# Substitutions in a helical minibinder against an Omp19 domain protein

The target is an alkaline proteinase inhibitor/outer membrane lipoprotein Omp19 domain-containing protein from Hyphomicrobiales; the sequence may be one domain of it.

Target sequence: MRRLVRVAFSALLLGASGLSLGVSALHAATKPRLVEQTPHNIVSPGSLAGRYRVFRENEKDTGCLVTLESAGRGRAYLSPACRDQGMVIFDPVAWSYSGGWLVLTARGGHQARFELENTGYWVKEAKEGGKPLMLRKIED

Starting binder, 78 residues: QEGGFTPRQLKALYEIMKTLRKRALKKGNKRAAALYQKVIEELEIAIKEGSDKRFIRFLRSLSPEDQEEISKAVKEFY

Structure prediction before any mutation:
Amino acid sequence: MRRLVRVAFSALLLGASGLSLGVSALHAATKPRLVEQTPHNIVSPGSLAGRYRVFRENEKDTGCLVTLESAGRGRAYLSPACRDQGMVIFDPVAWSYSGGWLVLTARGGHQARFELENTGYWVKEAKEGGKPLMLRKIED
Amino acid sequence: QEGGFTPRQLKALYEIMKTLRKRALKKGNKRAAALYQKVIEELEIAIKEGSDKRFIRFLRSLSPEDQEEISKAVKEFY
């Protein structure tokens, strides 16, 4: 009597667990389109202007954007809704490109250097320290 | 340093400093942990007041060595 009731109860619990997955699919429906950038197709510094998605270790999408402006003094800015603590404190205000390096300059003057990989990710130079940080250009 | 801190930056820095203090204690670095605790306390005041004026004054009152130690430690989160 007690064994059969426990077995049937366990089978009902397994059936209920499958209903919890629907919420995650809704959050995945609006991913931005990525721009293909490779080292061989960067023609000029001006082609680097645009919006960049910010990623951390294991390609974790932070939900942050960095905008590289095309005009004037090479201004940059972080999206207002960004919650990545390192990016918020860094607070990029300028960018430049020289010698294959994309350089972001923080409000406080610190610079971060990025090298483009064939995957299309700009990867922060490991010798600068800190956490892994990657940028990927997205379509406007 | 240029400008002040936005409310978002104060809150981000507060969380970073708490992580740094925990790391310092884990490594047995009591001096760094005490420094970071002072920074945390001043950040709590700045967040509650909605003003960075006191916090900036506190940072500037630190020795150059302590200012550099905080800056270097925070850089690890960039």

Every statement about binding below comes from a computed prediction of the interface, and the structures are computed too; nothing here is measured.

## A12L/Y78I

What consequence does A12L/Y78I have for the binding of the binder to the target, when both substitutions are made in the starting design, which serves as the first reference?

Binding becomes much weaker, according to the prediction, and the reference stays as it is. In the reference, binder A12 sits on helix 1 and packs on target Q85, V88 and I89. Binder Y78, in the C-terminal loop, makes a backbone hydrogen bond to target R56 and packs on target I89, F90 and H110. The mutant settles into no placement reliable enough to read contacts from. Leucine is bulkier than alanine, and isoleucine lacks tyrosine's aromatic ring, so either change could do the harm; the pair cannot be separated here.

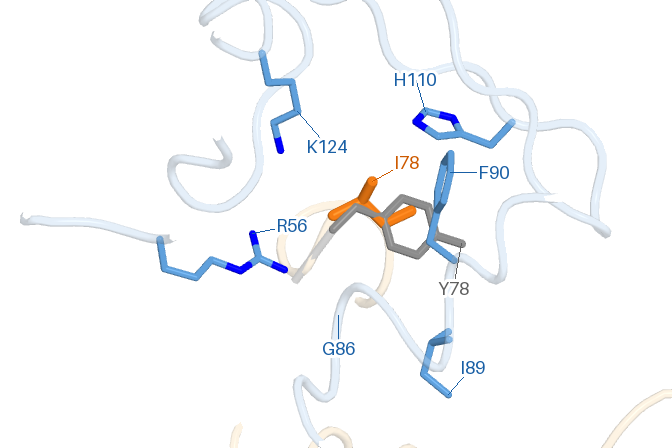
Close-up of Y78I laid onto the earlier design's pose, with the old side chain gray, the new one orange and target residues R56, G86, I89, F90, H110 and K124 blue. Here and below, any dashes link polar atoms that lie close in one sampled model; only those that persist from model to model count as bonds in the text.

## Q9F

Is Q9F, on helix 1, an upgrade over the reference for binding?

Yes, it is a predicted upgrade, and the mutant becomes the new reference. The side chain of binder Q9 hydrogen-bonds to the backbone of target V88 and packs on V88. F9 gives up that bond and packs on target I89 instead. The pose shifts, and binder L13 and I16 now pack on I89 as well. There is a price at the C-terminus, where binder E76 and F77 lose backbone hydrogen bonds to target K131 and R56, and F77 no longer packs on K131. The likely reason for the net gain is that a greasy aromatic ring suits the hydrophobic I89 better than a polar amide does.

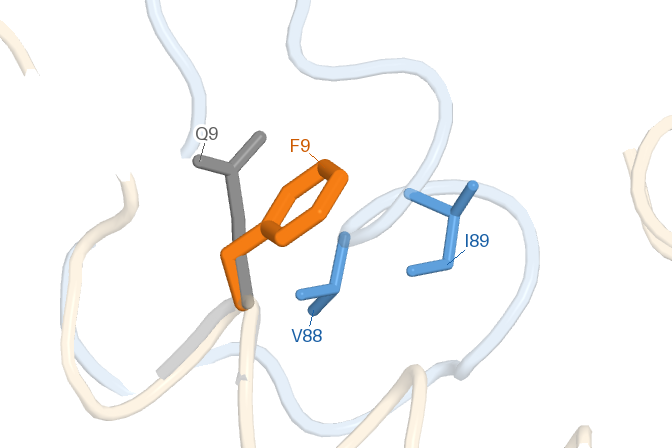
Close-up of Q9F, with the old binder laid onto the new pose and target residues V88 and I89 drawn.

## F5P/F9Y

Would the F5P/F9Y variant be a stronger or a weaker candidate for binding the target?

Much weaker, it seems from the prediction, so the reference is kept. Binder F5, in the loop before helix 1, only grazes target L12, and P5 holds no lasting contact. Binder F9 packs on target I89, whereas Y9 packs on target D91 and R107. As the pose shifts, binder A12 and L13 also lose their packing on I89. Tyrosine's hydroxyl makes it more polar than phenylalanine, which may draw it away from I89 toward charged residues. Still, the two substitutions arrive together, and their shares of the loss are unknown.

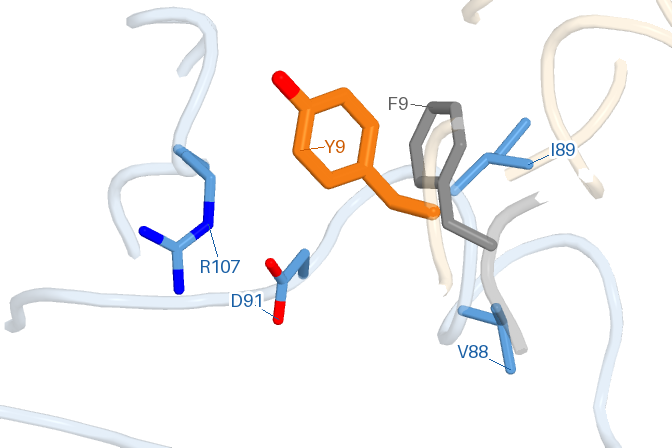
Close-up of F9Y, with target residues V88, I89, D91 and R107 drawn.

## E68D

Explain what E68D, on helix 4, does to the binding of the binder.

It leaves predicted binding about unchanged, and the reference stays. Binder E68 has no lasting contact with the target, and D68 merely brushes target R3. Aspartate keeps the negative charge on a shorter side chain, so little changes at a position that contributes little, which probably accounts for the result.

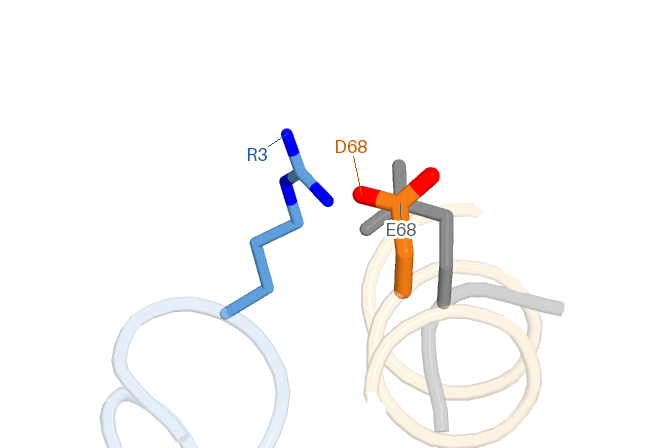
Close-up of E68D, with target residue R3 drawn.

## E68G

What consequence does E68G, a more drastic substitution at the same helix 4 position, have for the binding of the binder to the target?

Almost none; predicted binding is about the same, and the reference is not replaced. Glycine removes both the side chain and its charge. The pose shifts, yet G68 does no more than touch target L12. Since E68 has no lasting contact to lose, the small effect is plausible.

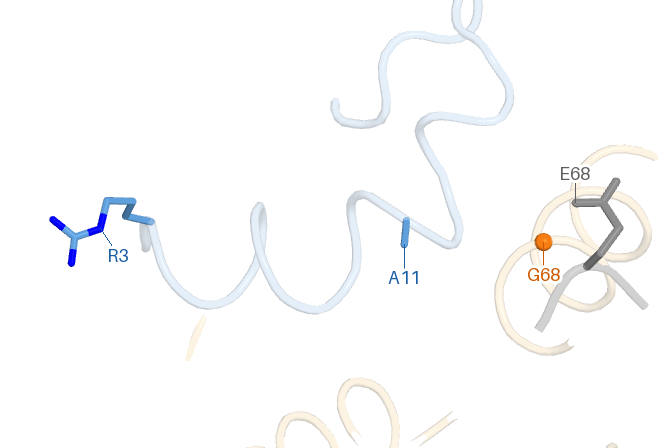
Close-up of E68G, with target residues R3 and A11 drawn.

## S71E

Is S71E, one helical turn or so further along helix 4, an upgrade over the reference for binding?

Yes, the prediction makes it an upgrade, and the mutant becomes the new reference. Binder S71 makes only slight contact with target L4. After the substitution the pose shifts, and E71 packs on target L12 and L13. The contacts show no partner for glutamate's negative charge, so its longer side chain, which offers more surface than serine's, is the likelier source of the gain.

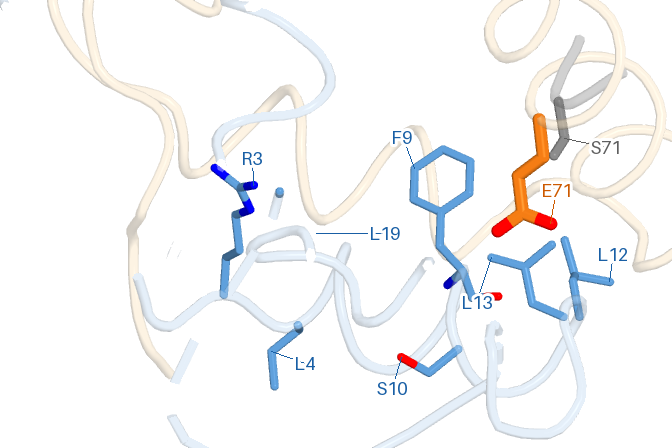
Close-up of S71E, with target residues R3, L4, F9, S10, L12, L13 and L19 drawn.

## Q67R/Y78F

Would the Q67R/Y78F variant be a stronger or a weaker candidate for binding the target?

Stronger, it seems from the prediction, and it takes over as the reference. On helix 4, binder Q67 packs on target L12, while R67 has no lasting contact. In the C-terminal loop, binder Y78 has a backbone hydrogen bond to target R56 and packs on target I89, F90 and H110. F78 makes backbone hydrogen bonds to both R56 and K124, and packs on target F90, A112, K124, E128 and L133. The pose shifts too. Losing the hydroxyl may let the ring settle among these largely hydrophobic neighbors, but with two substitutions made at once, neither can claim the gain.

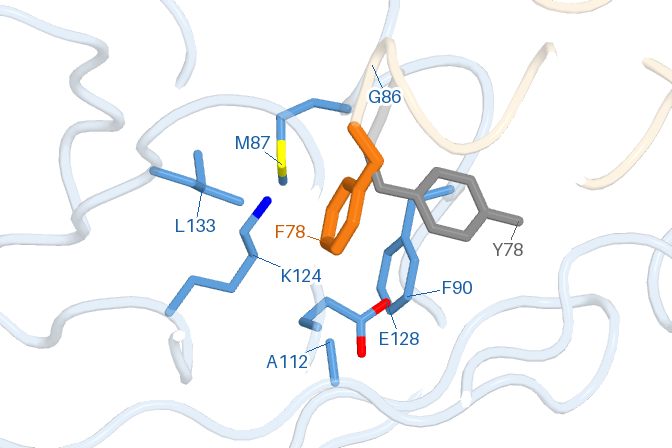
Close-up of Y78F, with target residues G86, M87, F90, A112, K124, E128 and L133 drawn.

## K75R

Explain what K75R, near the end of helix 4, does to the binding of the binder.

It leaves predicted binding about as it was, so the reference stands. Binder K75 lightly touches target L13, L14, G15, E128 and G130; R75 packs on target H110 instead. Both side chains are long and positively charged, which may be why exchanging one for the other matters so little.

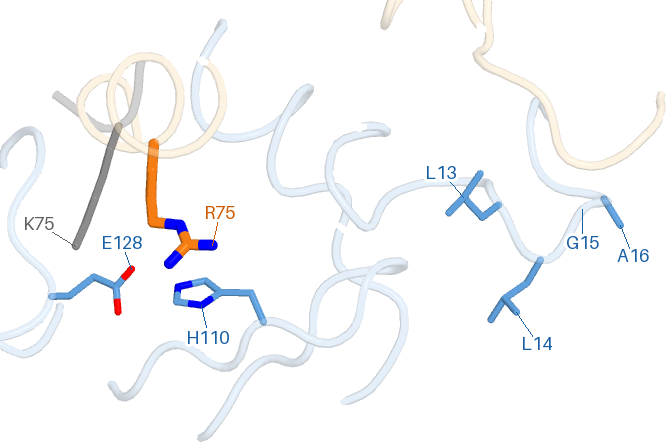
Close-up of K75R, with target residues L13, L14, G15, A16, H110 and E128 drawn.

## F77Y

What consequence does F77Y, at the end of helix 4, have for the binding of the binder to the target?

Binding becomes weaker, by the prediction, and the reference is retained. Binder F77 only skims target R56, Q85, G86 and K131. Y77 gains a backbone hydrogen bond to R56, but the pose shifts and neighboring binder F78 stops packing on target E128. The added hydroxyl shows no partner of its own on the target, so its polarity may be a cost that the new backbone bond does not repay.

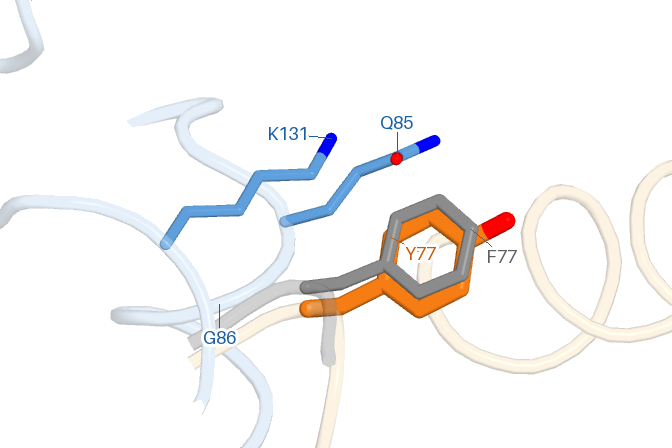
Close-up of F77Y, with target residues Q85, G86 and K131 drawn.

## T6S/E68A

Is T6S/E68A an upgrade over the reference for binding?

No, it is a sideways move in the prediction, and the reference remains. Binder position 6, in the loop before helix 1, has no lasting contact with either threonine or serine. Binder E68 lightly touches target L12, and A68 does not hold even that. The pose shifts, and binder V74 begins to pack on target I89. Both substitutions fall where the binder has little hold on the target, which fits the small overall effect.

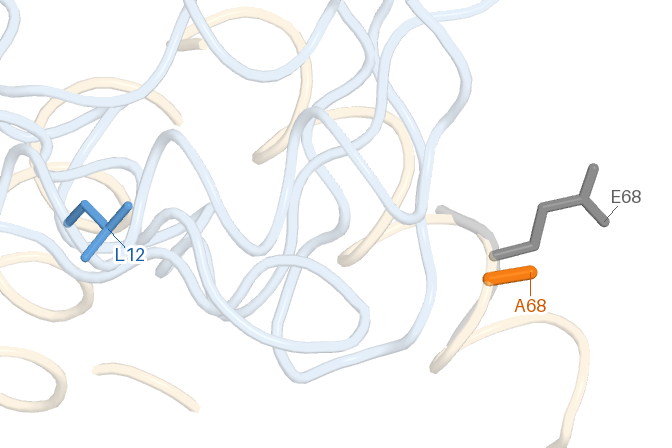
Close-up of E68A, with target residue L12 drawn.

## F77V

Would the F77V variant be a stronger or a weaker candidate for binding the target?

Much weaker, it seems from the prediction, and the reference is unchanged. V77 still touches target R56, G86 and K131 lightly, but not Q85. With the shift in pose, binder F78 gains packing on target G86 and loses it on target E128. These contact changes look small beside the size of the predicted loss. Valine is smaller than phenylalanine and has no ring, so missing bulk is a reasonable but unproven explanation.

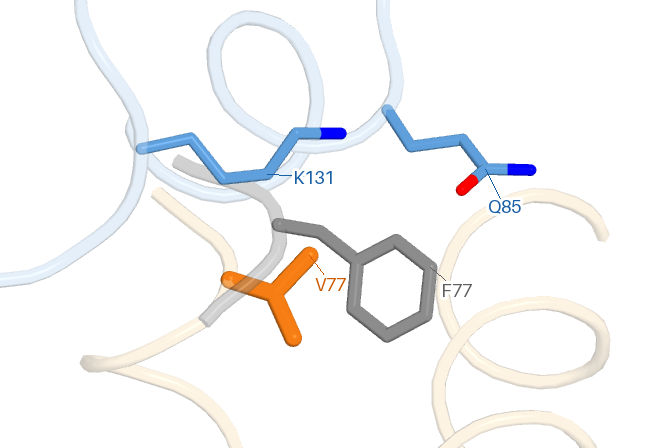
Close-up of F77V, with target residues Q85 and K131 drawn.

## R67F

Explain what R67F, on helix 4, does to the binding of the binder.

It impairs predicted binding, and the reference is kept. Binder R67 has no lasting contact with the target, whereas F67 packs on target A8 and F9. On contacts alone this would look like a gain, so they do not explain the result.

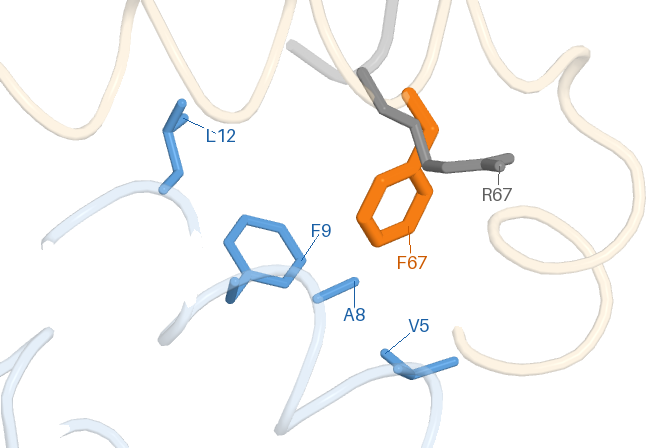
Close-up of R67F, with target residues V5, A8, F9 and L12 drawn.

## F9H

What consequence does F9H, on helix 1, have for the binding of the binder to the target?

Binding becomes weaker, the prediction says, and the reference holds. Both F9 and H9 pack on target I89, though the pose shifts. What differs is the character of the ring: histidine's is more polar, and probably a poorer match for an isoleucine.

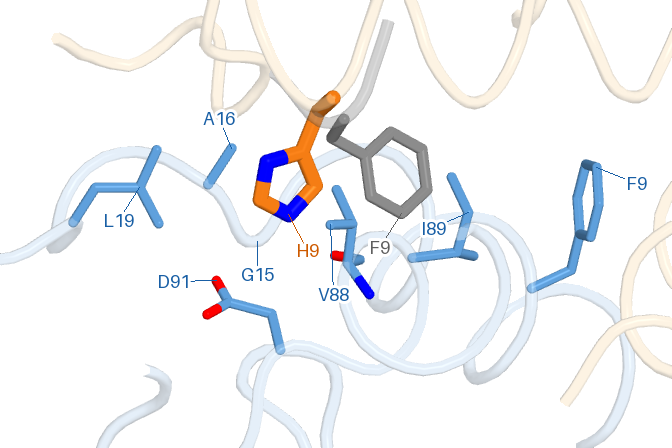
Close-up of F9H, with target residues F9, G15, A16, L19, V88, I89 and D91 drawn.

## I16R

Is I16R, also on helix 1, an upgrade over the reference for binding?

No, it is a large downgrade in the prediction, and the reference stays. Binder I16 packs on target Q85 and I89. R16 forms a hydrogen bond to Q85 but no longer packs on I89, and as the pose shifts binder F78 loses its packing on target E128. A charged side chain is a poor replacement for a hydrophobic one beside I89, and the new hydrogen bond apparently does not make up for it.

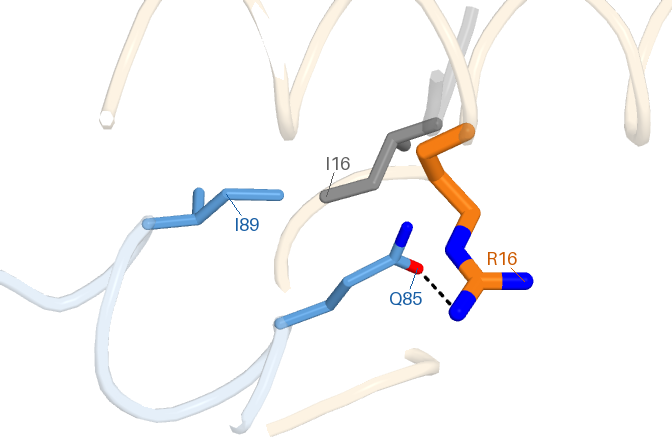
Close-up of I16R, with target residues Q85 and I89 drawn.

## F78L

Would the F78L variant be a stronger or a weaker candidate for binding the target?

Much weaker, it seems from the prediction, so the reference is not replaced. L78 keeps the backbone hydrogen bond to target R56 but loses the one to K124. Its packing shrinks to target F90 alone, without A112, K124, E128 or L133. The pose shifts, and binder K75 picks up packing on target H110. Leucine is hydrophobic but lacks the broad, flat ring, which is probably what this site misses.

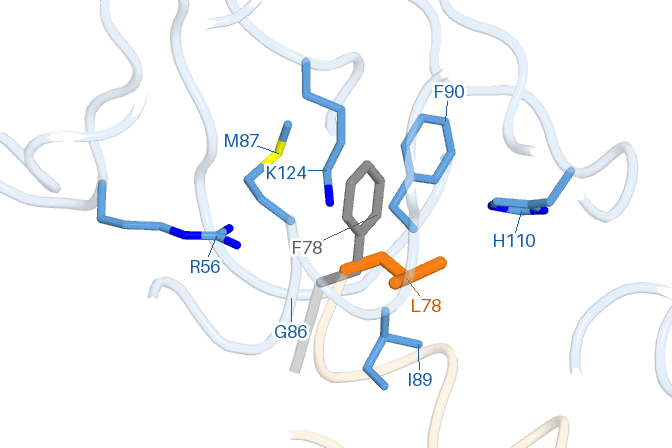
Close-up of F78L, with target residues R56, G86, M87, I89, F90, H110 and K124 drawn.

## R8Y

Explain what R8Y, near the start of helix 1, does to the binding of the binder.

It greatly impairs predicted binding, and the reference stays. The side chain of binder R8 hydrogen-bonds to the backbone of target S79, P80 and C82, and it packs on target P80 and V88. Y8 keeps only faint contact with target R83 and V88. The pose shifts, and new packing by binder E71 on target A8 and by binder K75 on target H110 does not offset the loss. Tyrosine has neither arginine's charge nor its several hydrogen-bonding groups, so it is unlikely to replace that network.

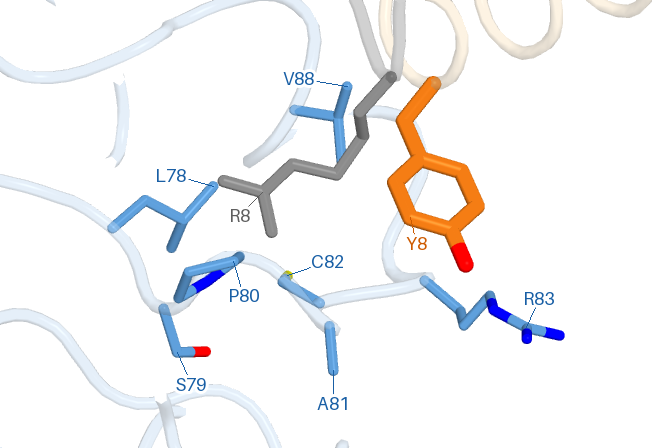
Close-up of R8Y, with target residues L78, S79, P80, A81, C82, R83 and V88 drawn.

## The final design

The best design overall is the last reference, which carries Q9F, S71E, Q67R and Y78F. Its binding is predicted to be far better than that of the starting design.

Final binder sequence: QEGGFTPRFLKALYEIMKTLRKRALKKGNKRAAALYQKVIEELEIAIKEGSDKRFIRFLRSLSPEDREEIEKAVKEFF

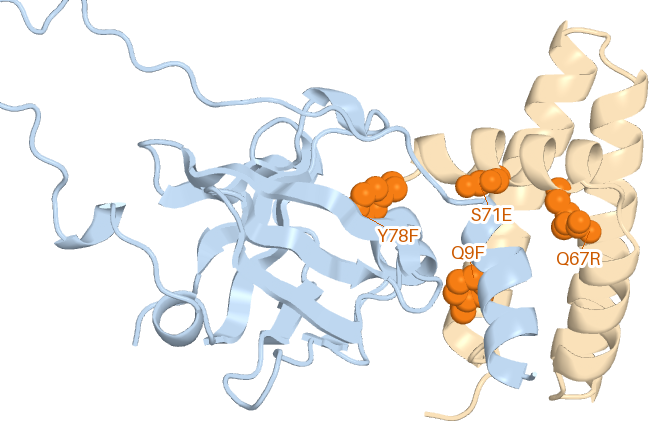
The whole final complex, with the target pale blue, the binder pale orange and the side chains that differ from the start shown as orange spheres.

## What this target wants from a binder

The predictions favor a hydrophobic face on helix 1, set against target I89. Position 9 does best with phenylalanine: glutamine and histidine are each predicted weaker, and tyrosine fails in company with F5P. Position 16 wants to stay hydrophobic, since arginine there is costly. A12 and L13 pack on the same patch; A12L was tried only alongside Y78I, so the room for a larger residue at 12 remains unsettled.

Position 8 calls for arginine, whose side chain holds the backbone of target S79, P80 and C82.

At the C-terminus, the predictions favor phenylalanine at both 77 and 78. Leucine at 78 gives up much of the packing around target F90, A112 and L133, and at 77 both tyrosine and valine fall short. The advantage of phenylalanine over tyrosine at 78 is less certain, because that change came with Q67R.

On helix 4, glutamate at 71 is favored over serine, probably for its reach toward target L12 and L13. Position 67 prefers arginine to phenylalanine for reasons the contacts leave open. Position 68 tolerates aspartate and glycine, and alanine when paired with T6S, while position 75 accepts lysine or arginine.

What to avoid, then, is polar or charged side chains against I89, loss of the arginine at 8, and smaller side chains in place of the C-terminal aromatics. It is also unwise to judge a substitution by new contacts alone: F77Y, R67F and I16R each gain one and are still predicted to bind less well.